# Side chains at the interface of a minibinder and a bacterial protein-tyrosine-phosphatase

The target was a bacterial protein-tyrosine-phosphatase.

Target sequence: MYDIHNHVLPQVDDGAKGLRQSIRMLETAIRQGITHVLCTPHANDRSNAQANALFQARMDELTSEVAKSHLPVELGLGSEIMFGVNMLEVLKQPFATLNGKGKYTLIEFPRQTPYDIIANVAKSVVRWGFTPVIAHHERYPLACRSTEQLTELRKIGCILTMDAGSLTGQFGLPMKRQARELLATGHIEVLTSDAHDDDKQNFCLAAARQEASAIVGSAVAEQLVLDAPRRIWNGDPWPEFKSL

Starting binder: SELEERLKSLKRVLKRLKEILKESEERGGRLSKREREKVKSRILYIQFLIFETEREIEEERKKQ

In silico complex, binder last:
Amino acid sequence: MYDIHNHVLPQVDDGAKGLRQSIRMLETAIRQGITHVLCTPHANDRSNAQANALFQARMDELTSEVAKSHLPVELGLGSEIMFGVNMLEVLKQPFATLNGKGKYTLIEFPRQTPYDIIANVAKSVVRWGFTPVIAHHERYPLACRSTEQLTELRKIGCILTMDAGSLTGQFGLPMKRQARELLATGHIEVLTSDAHDDDKQNFCLAAARQEASAIVGSAVAEQLVLDAPRRIWNGDPWPEFKSL
Amino acid sequence: SELEERLKSLKRVLKRLKEILKESEERGGRLSKREREKVKSRILYIQFLIFETEREIEEERKKQ
């Protein structure tokens, strides 16, 4: 499996507190059958060349320890960008595109962001030459319930993702129910761990894949954790969305 | 220009939204926490549009 959204990079955000925890998190990922981990530390309007240098330094440290420990996992680097006033300038940074491919950018919003703002920001991102990957779409109550709105986001060019923990119950039963309903619409294209630790918010893709298989079938569940995130990892073209 | 008029309009909307938010945080404010978060989201979006519009004005100026 490919995981394209997590906070395993040590000592850069609210994720891994140090290199030892990063390794424990990756050991969990390996047990889940994850072979590719794209590190996506938080970025915002203040993230500049200094943040890029820090992310790269922590990436080099983690890559060295993975090699030293003989862990069977490949690492990539990107970021999870919070929508903000200066986001166009943040998108110029090397960390702004997933795995440095110049194509996919992982974006999150404040929880209460209305649909029309998400849609219009996504249109701007597409106009600037990127494909917007929307982090944990189930967390936006004003933008995750209308089938018409979900269809329109995909027509704009958005890739809608869901946290694995939402399906497994890491965030409670109300979120699990909402996540299952959203997944059943067929508009979620990628499952991601959003892992922050080696315990309560871990790499839980295998359990999420099982939950997803019961809702959308095993073939679609496999696309969500392998085929689709691999396209993003490689910087490959995304298939054109055709609504029925 | 149309871009400069758009910029002025956006700045006026931003000022009004900031006043609404400030009043809601004072005693006697009637917005819920959820409604205040929606206003904050709208402020961020208007600020983003101002930045984008200023960029477009600069690009048009360079073509002259």

Nothing here was measured in a lab: all structures and binding effects are computational predictions.

## The contact face of helix 2

R42L+Q47A+F51Q+E52Y sharply reduced predicted binding relative to the starting design. In the binder's second helix, R42 and E52 had formed salt bridges with target D116 and R127, while Q47 and F51 rested against target V85 and E89. The mutant could not be placed reliably on the target. Removing both charged partners may have hurt, but no single substitution could be blamed.

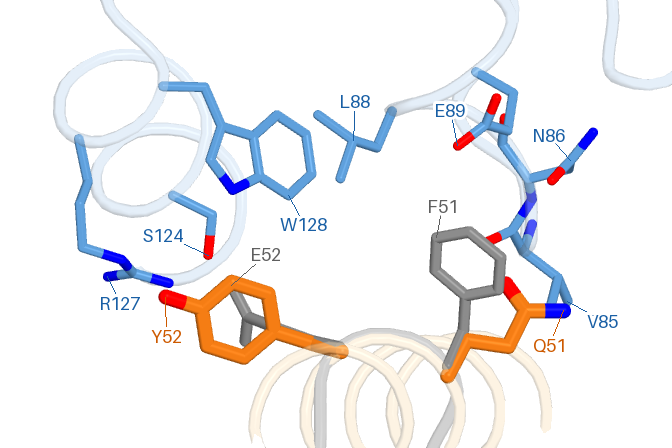
E52Y and F51Q, overlaid on the earlier design's pose near target E89, S124 and R127, with old side chains gray, new ones orange and target residues blue. Dashes in these pictures mark polar contacts in a single prediction; the discussion ignores those that don't recur across predictions.

The E37L+R42I+Y45L+F51H mutant probably bound far less strongly than the starting design, and its position was also uncertain. Binder E37 had touched target Q112, and Y45 had lain across target I117, N120 and V121, hydrogen bonding to N120. Leucine cannot make that bond, nor can isoleucine replace R42's salt bridge, though neither loss was tested alone.

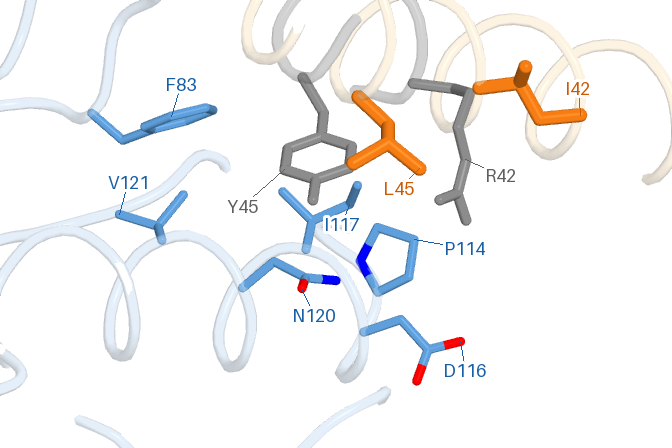
Y45L and R42I beside target D116, I117, N120 and V121.

With R55H, predicted affinity rose above the starting design's, making this the current lead. Binder R55 had paired with target E89 but also sat near the positive charge of target K92. The shorter, mostly neutral histidine leaned on target L88 instead. Relieving repulsion and adding nonpolar contact apparently outweighed losing both the salt bridge and, elsewhere, Y45's bond to N120.

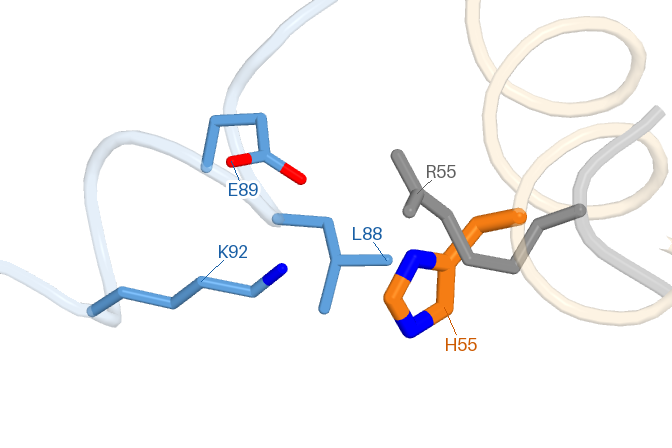
R55H with target L88, E89 and K92.

## The target's loops and the F83 patch

Introducing S41N+F51N left predicted affinity about unchanged, so neither substitution was kept. Binder S41 had only grazed the target loop around Q112, whereas asparagine hydrogen bonded to Q112's backbone. N51 traded phenylalanine's contact with target V85, N86, L88 and E89 for a bond to N86, and Y45 regained its bond to N120. The polar gains may have offset the lost packing.

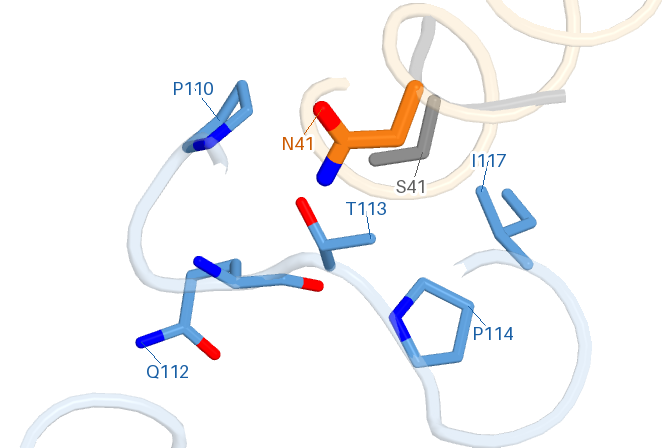
S41N beside target P110, Q112, T113 and P114.

S41V+Y45H improved predicted binding and became the current lead, retaining H55. Valine gave binder position 41 a compact nonpolar group that settled against target P110 and T113. H45 gave up tyrosine's contact with target V121, but kept I117, reached F83 and hydrogen bonded to N120. Binder E37 and K38 also engaged target Q112 and L142. A snugger fit seemed plausible, with the credit belonging to the pair.

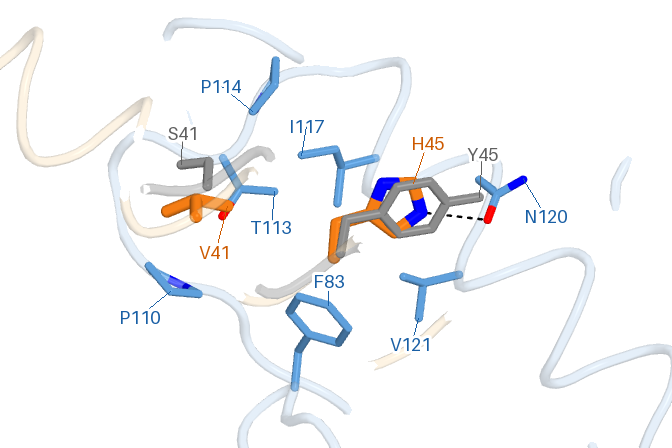
Y45H and S41V among target F83, P110, T113, I117 and N120.

The R42M+F48Q mutant probably bound much more weakly than the current lead, and yielded no dependable binding geometry. Binder F48 had nestled among target F83, M87, V121, S124 and W128, a largely hydrophobic patch that would be expected to suit a polar amide poorly. Methionine also removed the charge facing target D116, so the cause remained ambiguous.

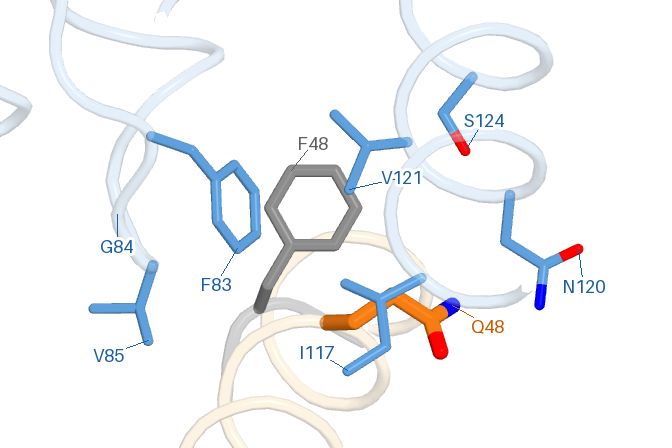
F48Q near target F83, V85, V121 and S124.

For R34K+E37S+F51P+E56Q, predicted affinity sank far below the current lead's. Binder K34 still brushed target Q112 and S37 still lay against it, while Q56 lost glutamate's faint contact with target R127. P51 made none of phenylalanine's contacts, and binder E52 and H55 came away from target W128 and L88. Proline lacks the backbone NH that a helix needs, so local distortion was a reasonable, unproven explanation.

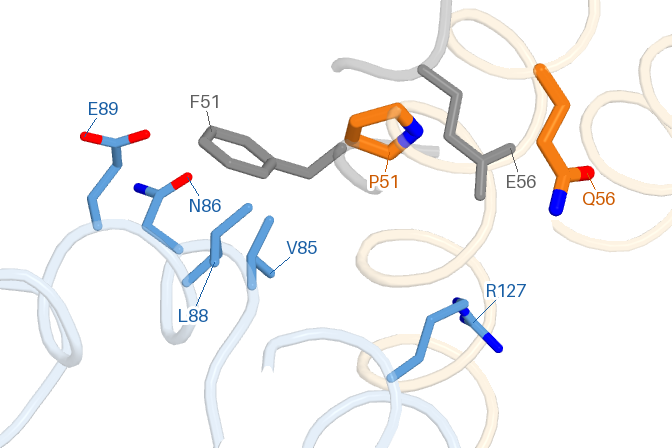
F51P and E56Q near target N86, L88, E89 and R127.

Introducing L44Y+Q47E+F51Y+E52D greatly decreased predicted affinity, although the local contacts looked reasonable. Binder Y44 added target V85 to leucine's contact with F83, and E47 stayed on V85. Y51 left target N86 but kept L88 and hydrogen bonded to E89, while D52 preserved glutamate's bonds to target S124, R127 and W128. Farther away, binder E37, K38 and V41 lost target Q112, L142 and P110. The altered side-chain sizes may have unseated that end of the helix.

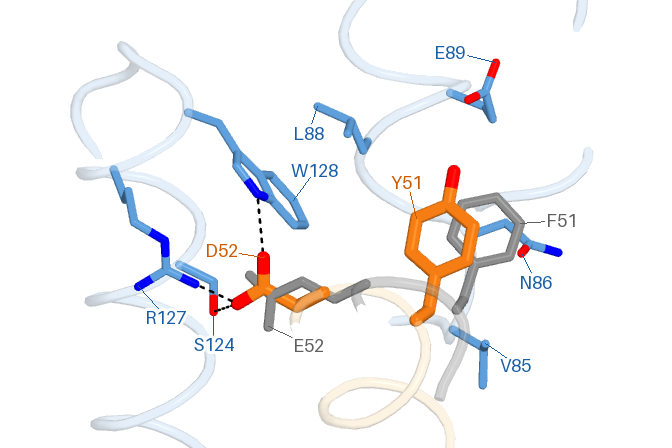
E52D and F51Y facing target L88, E89, S124, R127 and W128.

R34Q+V41F reduced predicted binding relative to the current lead. Binder Q34 lost arginine's marginal contact with target Q112. F41 covered more loop than valine had, adding target Q112 and P114, but binder E37, K38 and H45 lost Q112, L142 and F83. The bulky ring may have propped its neighbors away from the surface, a reminder that one residue's extra contacts can be costly elsewhere.

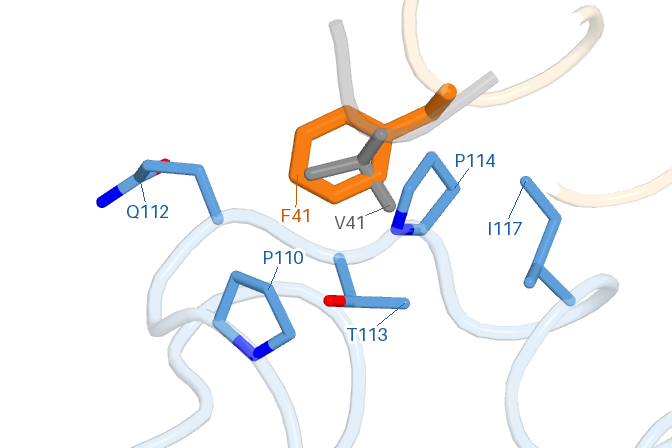
V41F against target P110, Q112, T113 and P114.

## Helix 1 and the periphery

The R6K mutant probably bound about as strongly as the current lead and was not kept. Binder position 6, in helix 1, had no lasting target contact with either side chain, and the charge was conserved.

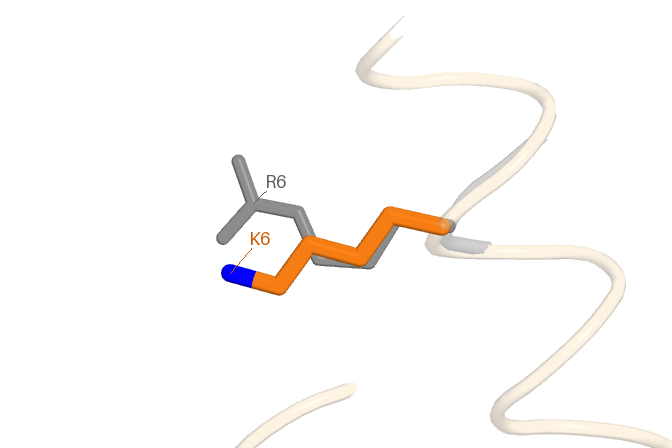
R6K, with no target residue near enough to be drawn.

With R34Y+R42S+H45S+Q47Y, predicted affinity fell well below the current lead's, and no trustworthy placement emerged. Serine was uncharged and probably too short to replace binder R42 against target D116 and I117, or H45 against target F83, I117 and N120. The tyrosines also added bulk where the binder had met target Q112 and V85. These effects could not be separated.

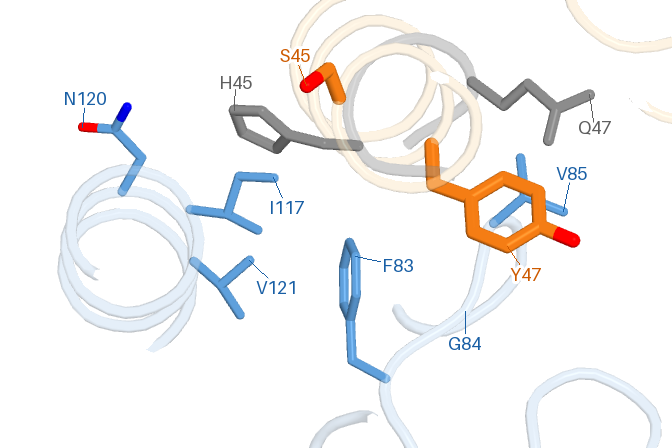
H45S and Q47Y near target F83, V85, I117 and N120.

Introducing E5R+R34K left predicted affinity essentially unchanged, and the current lead stayed. Binder position 5 remained off the interface despite its charge reversal. K34 sat more firmly against target Q112 than arginine had, to no evident benefit. This suggested that R34K was not the main problem in the earlier proline-containing mutant.

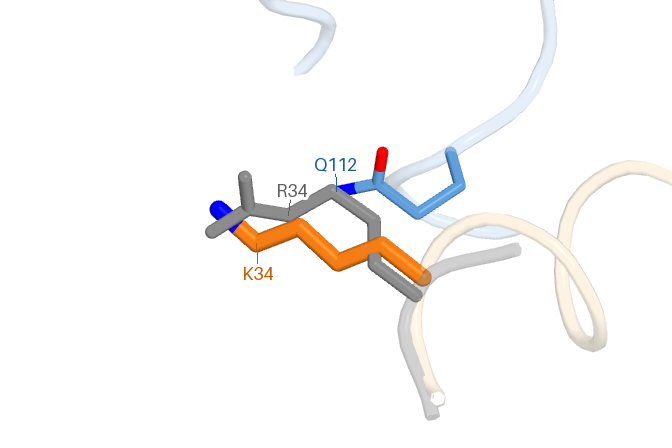
R34K next to target Q112.

## The hydrophobic center and its flanks

F48Y sharply reduced predicted binding relative to the current lead. Binder Y48 touched target N120 and V121, abandoning phenylalanine's contacts with F83, M87, S124 and W128. The whole binder shifted: V41 moved from target P110 toward P114, L44 reached P110 and T113, and E37 and K38 lost their partners. The only chemical change was a hydroxyl, which this patch presumably could not accommodate.

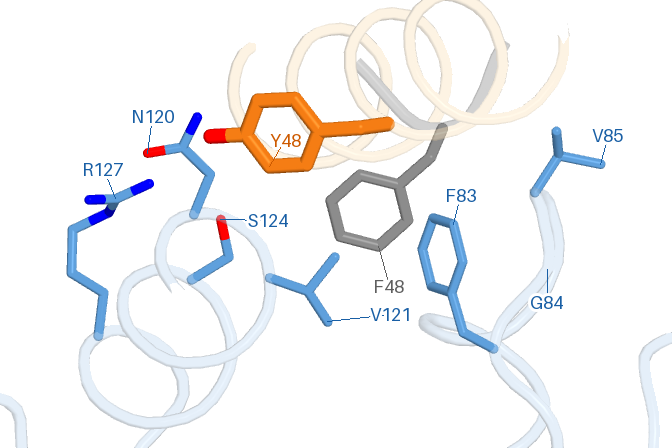
F48Y with target F83, N120, V121 and S124.

The R42K+H45Y mutant probably bound as strongly as the current lead and was not carried forward. Binder K42 lost the salt bridge to target D116 and only skimmed I117. Y45 kept histidine's contacts, including the N120 bond, and added target V121, while binder E52 lost its bond to W128. That salt bridge therefore seemed dispensable here, perhaps because tyrosine compensated or lysine kept a positive charge nearby.

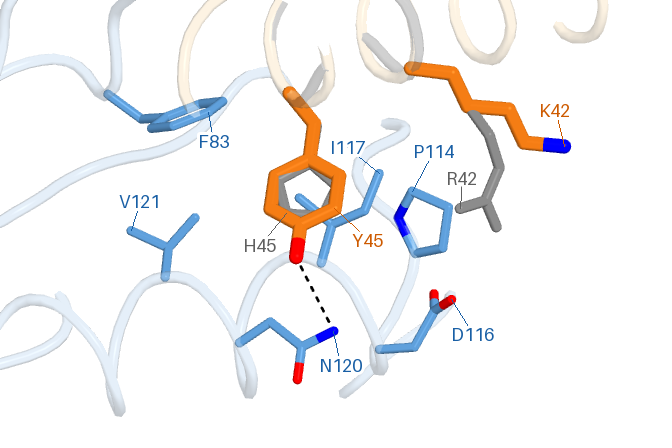
H45Y and R42K near target F83, D116, I117, N120 and V121.

With R34D+K38E+Q47K+E56Y, predicted affinity rose above the current lead's, and all the substitutions were kept. Binder D34 made firmer contact with target Q112, E38 added target P114 to L142, and K47 stayed on V85, which F51 now touched too. Where E56 had scarcely reached target R127, tyrosine hydrogen bonded to both R127 and W128. Better contact at both ends of the interface may explain the gain, but no substitution was isolated.

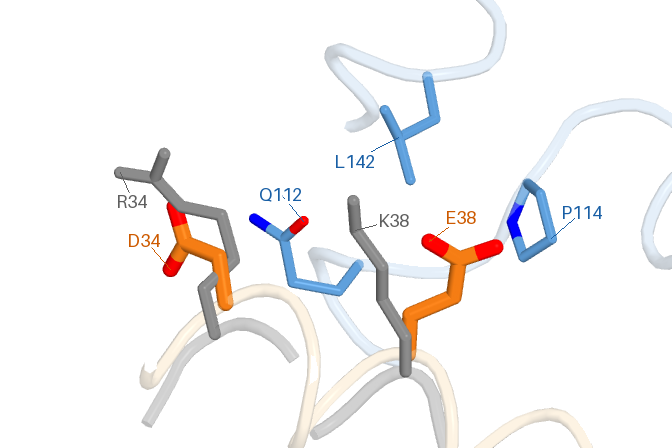
K38E and R34D beside target Q112, P114 and L142.

## The interface as a whole

The best design overall carried R34D+K38E+S41V+Y45H+Q47K+R55H+E56Y. It had a confidently modelled interface and was predicted to bind far better than the starting design.

Final binder: SELEERLKSLKRVLKRLKEILKESEERGGRLSKDEREEVKVRILHIKFLIFETEHYIEEERKKQ

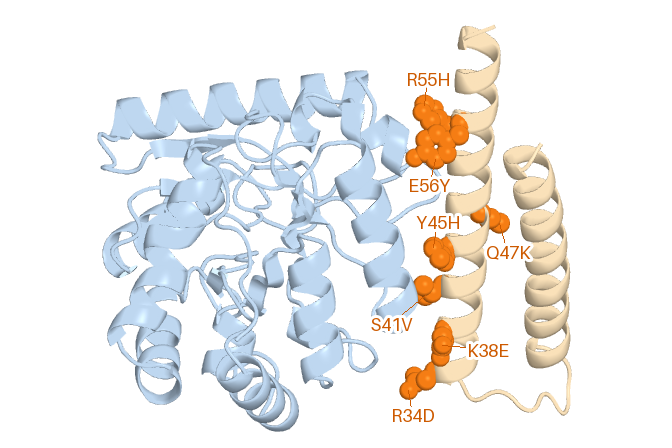
The final complex, with the target pale blue, the binder pale orange and side chains that differ from the start as orange spheres.

The predictions favored a binder whose second helix placed phenylalanine at 48, in the target patch around F83, V121 and W128, supported by L44 on F83. They also favored compact valine at 41 against the target's P110 loop, and a hydrogen-bonding ring, histidine or tyrosine, at 45 facing target N120. Binder position 42 fared best with a positive charge near target D116, although uncharged replacements were only tried alongside other changes.

Toward the helix's C-terminal end, the favored binder residues were histidine at 55 on target L88, and E52 and Y56 bonding to target R127 and W128. F51 covered target V85 through E89, though asparagine was tolerated there alongside S41N. D34, E38, K47 and Y56 were supported only as a group.

The clearest things to avoid, by these predictions, were tyrosine at binder position 48 and arginine at 55 beside target K92. Evidence from combined substitutions also argued against glutamine at 48, a bulky ring at 41, proline at 51, and leucine or serine at 45.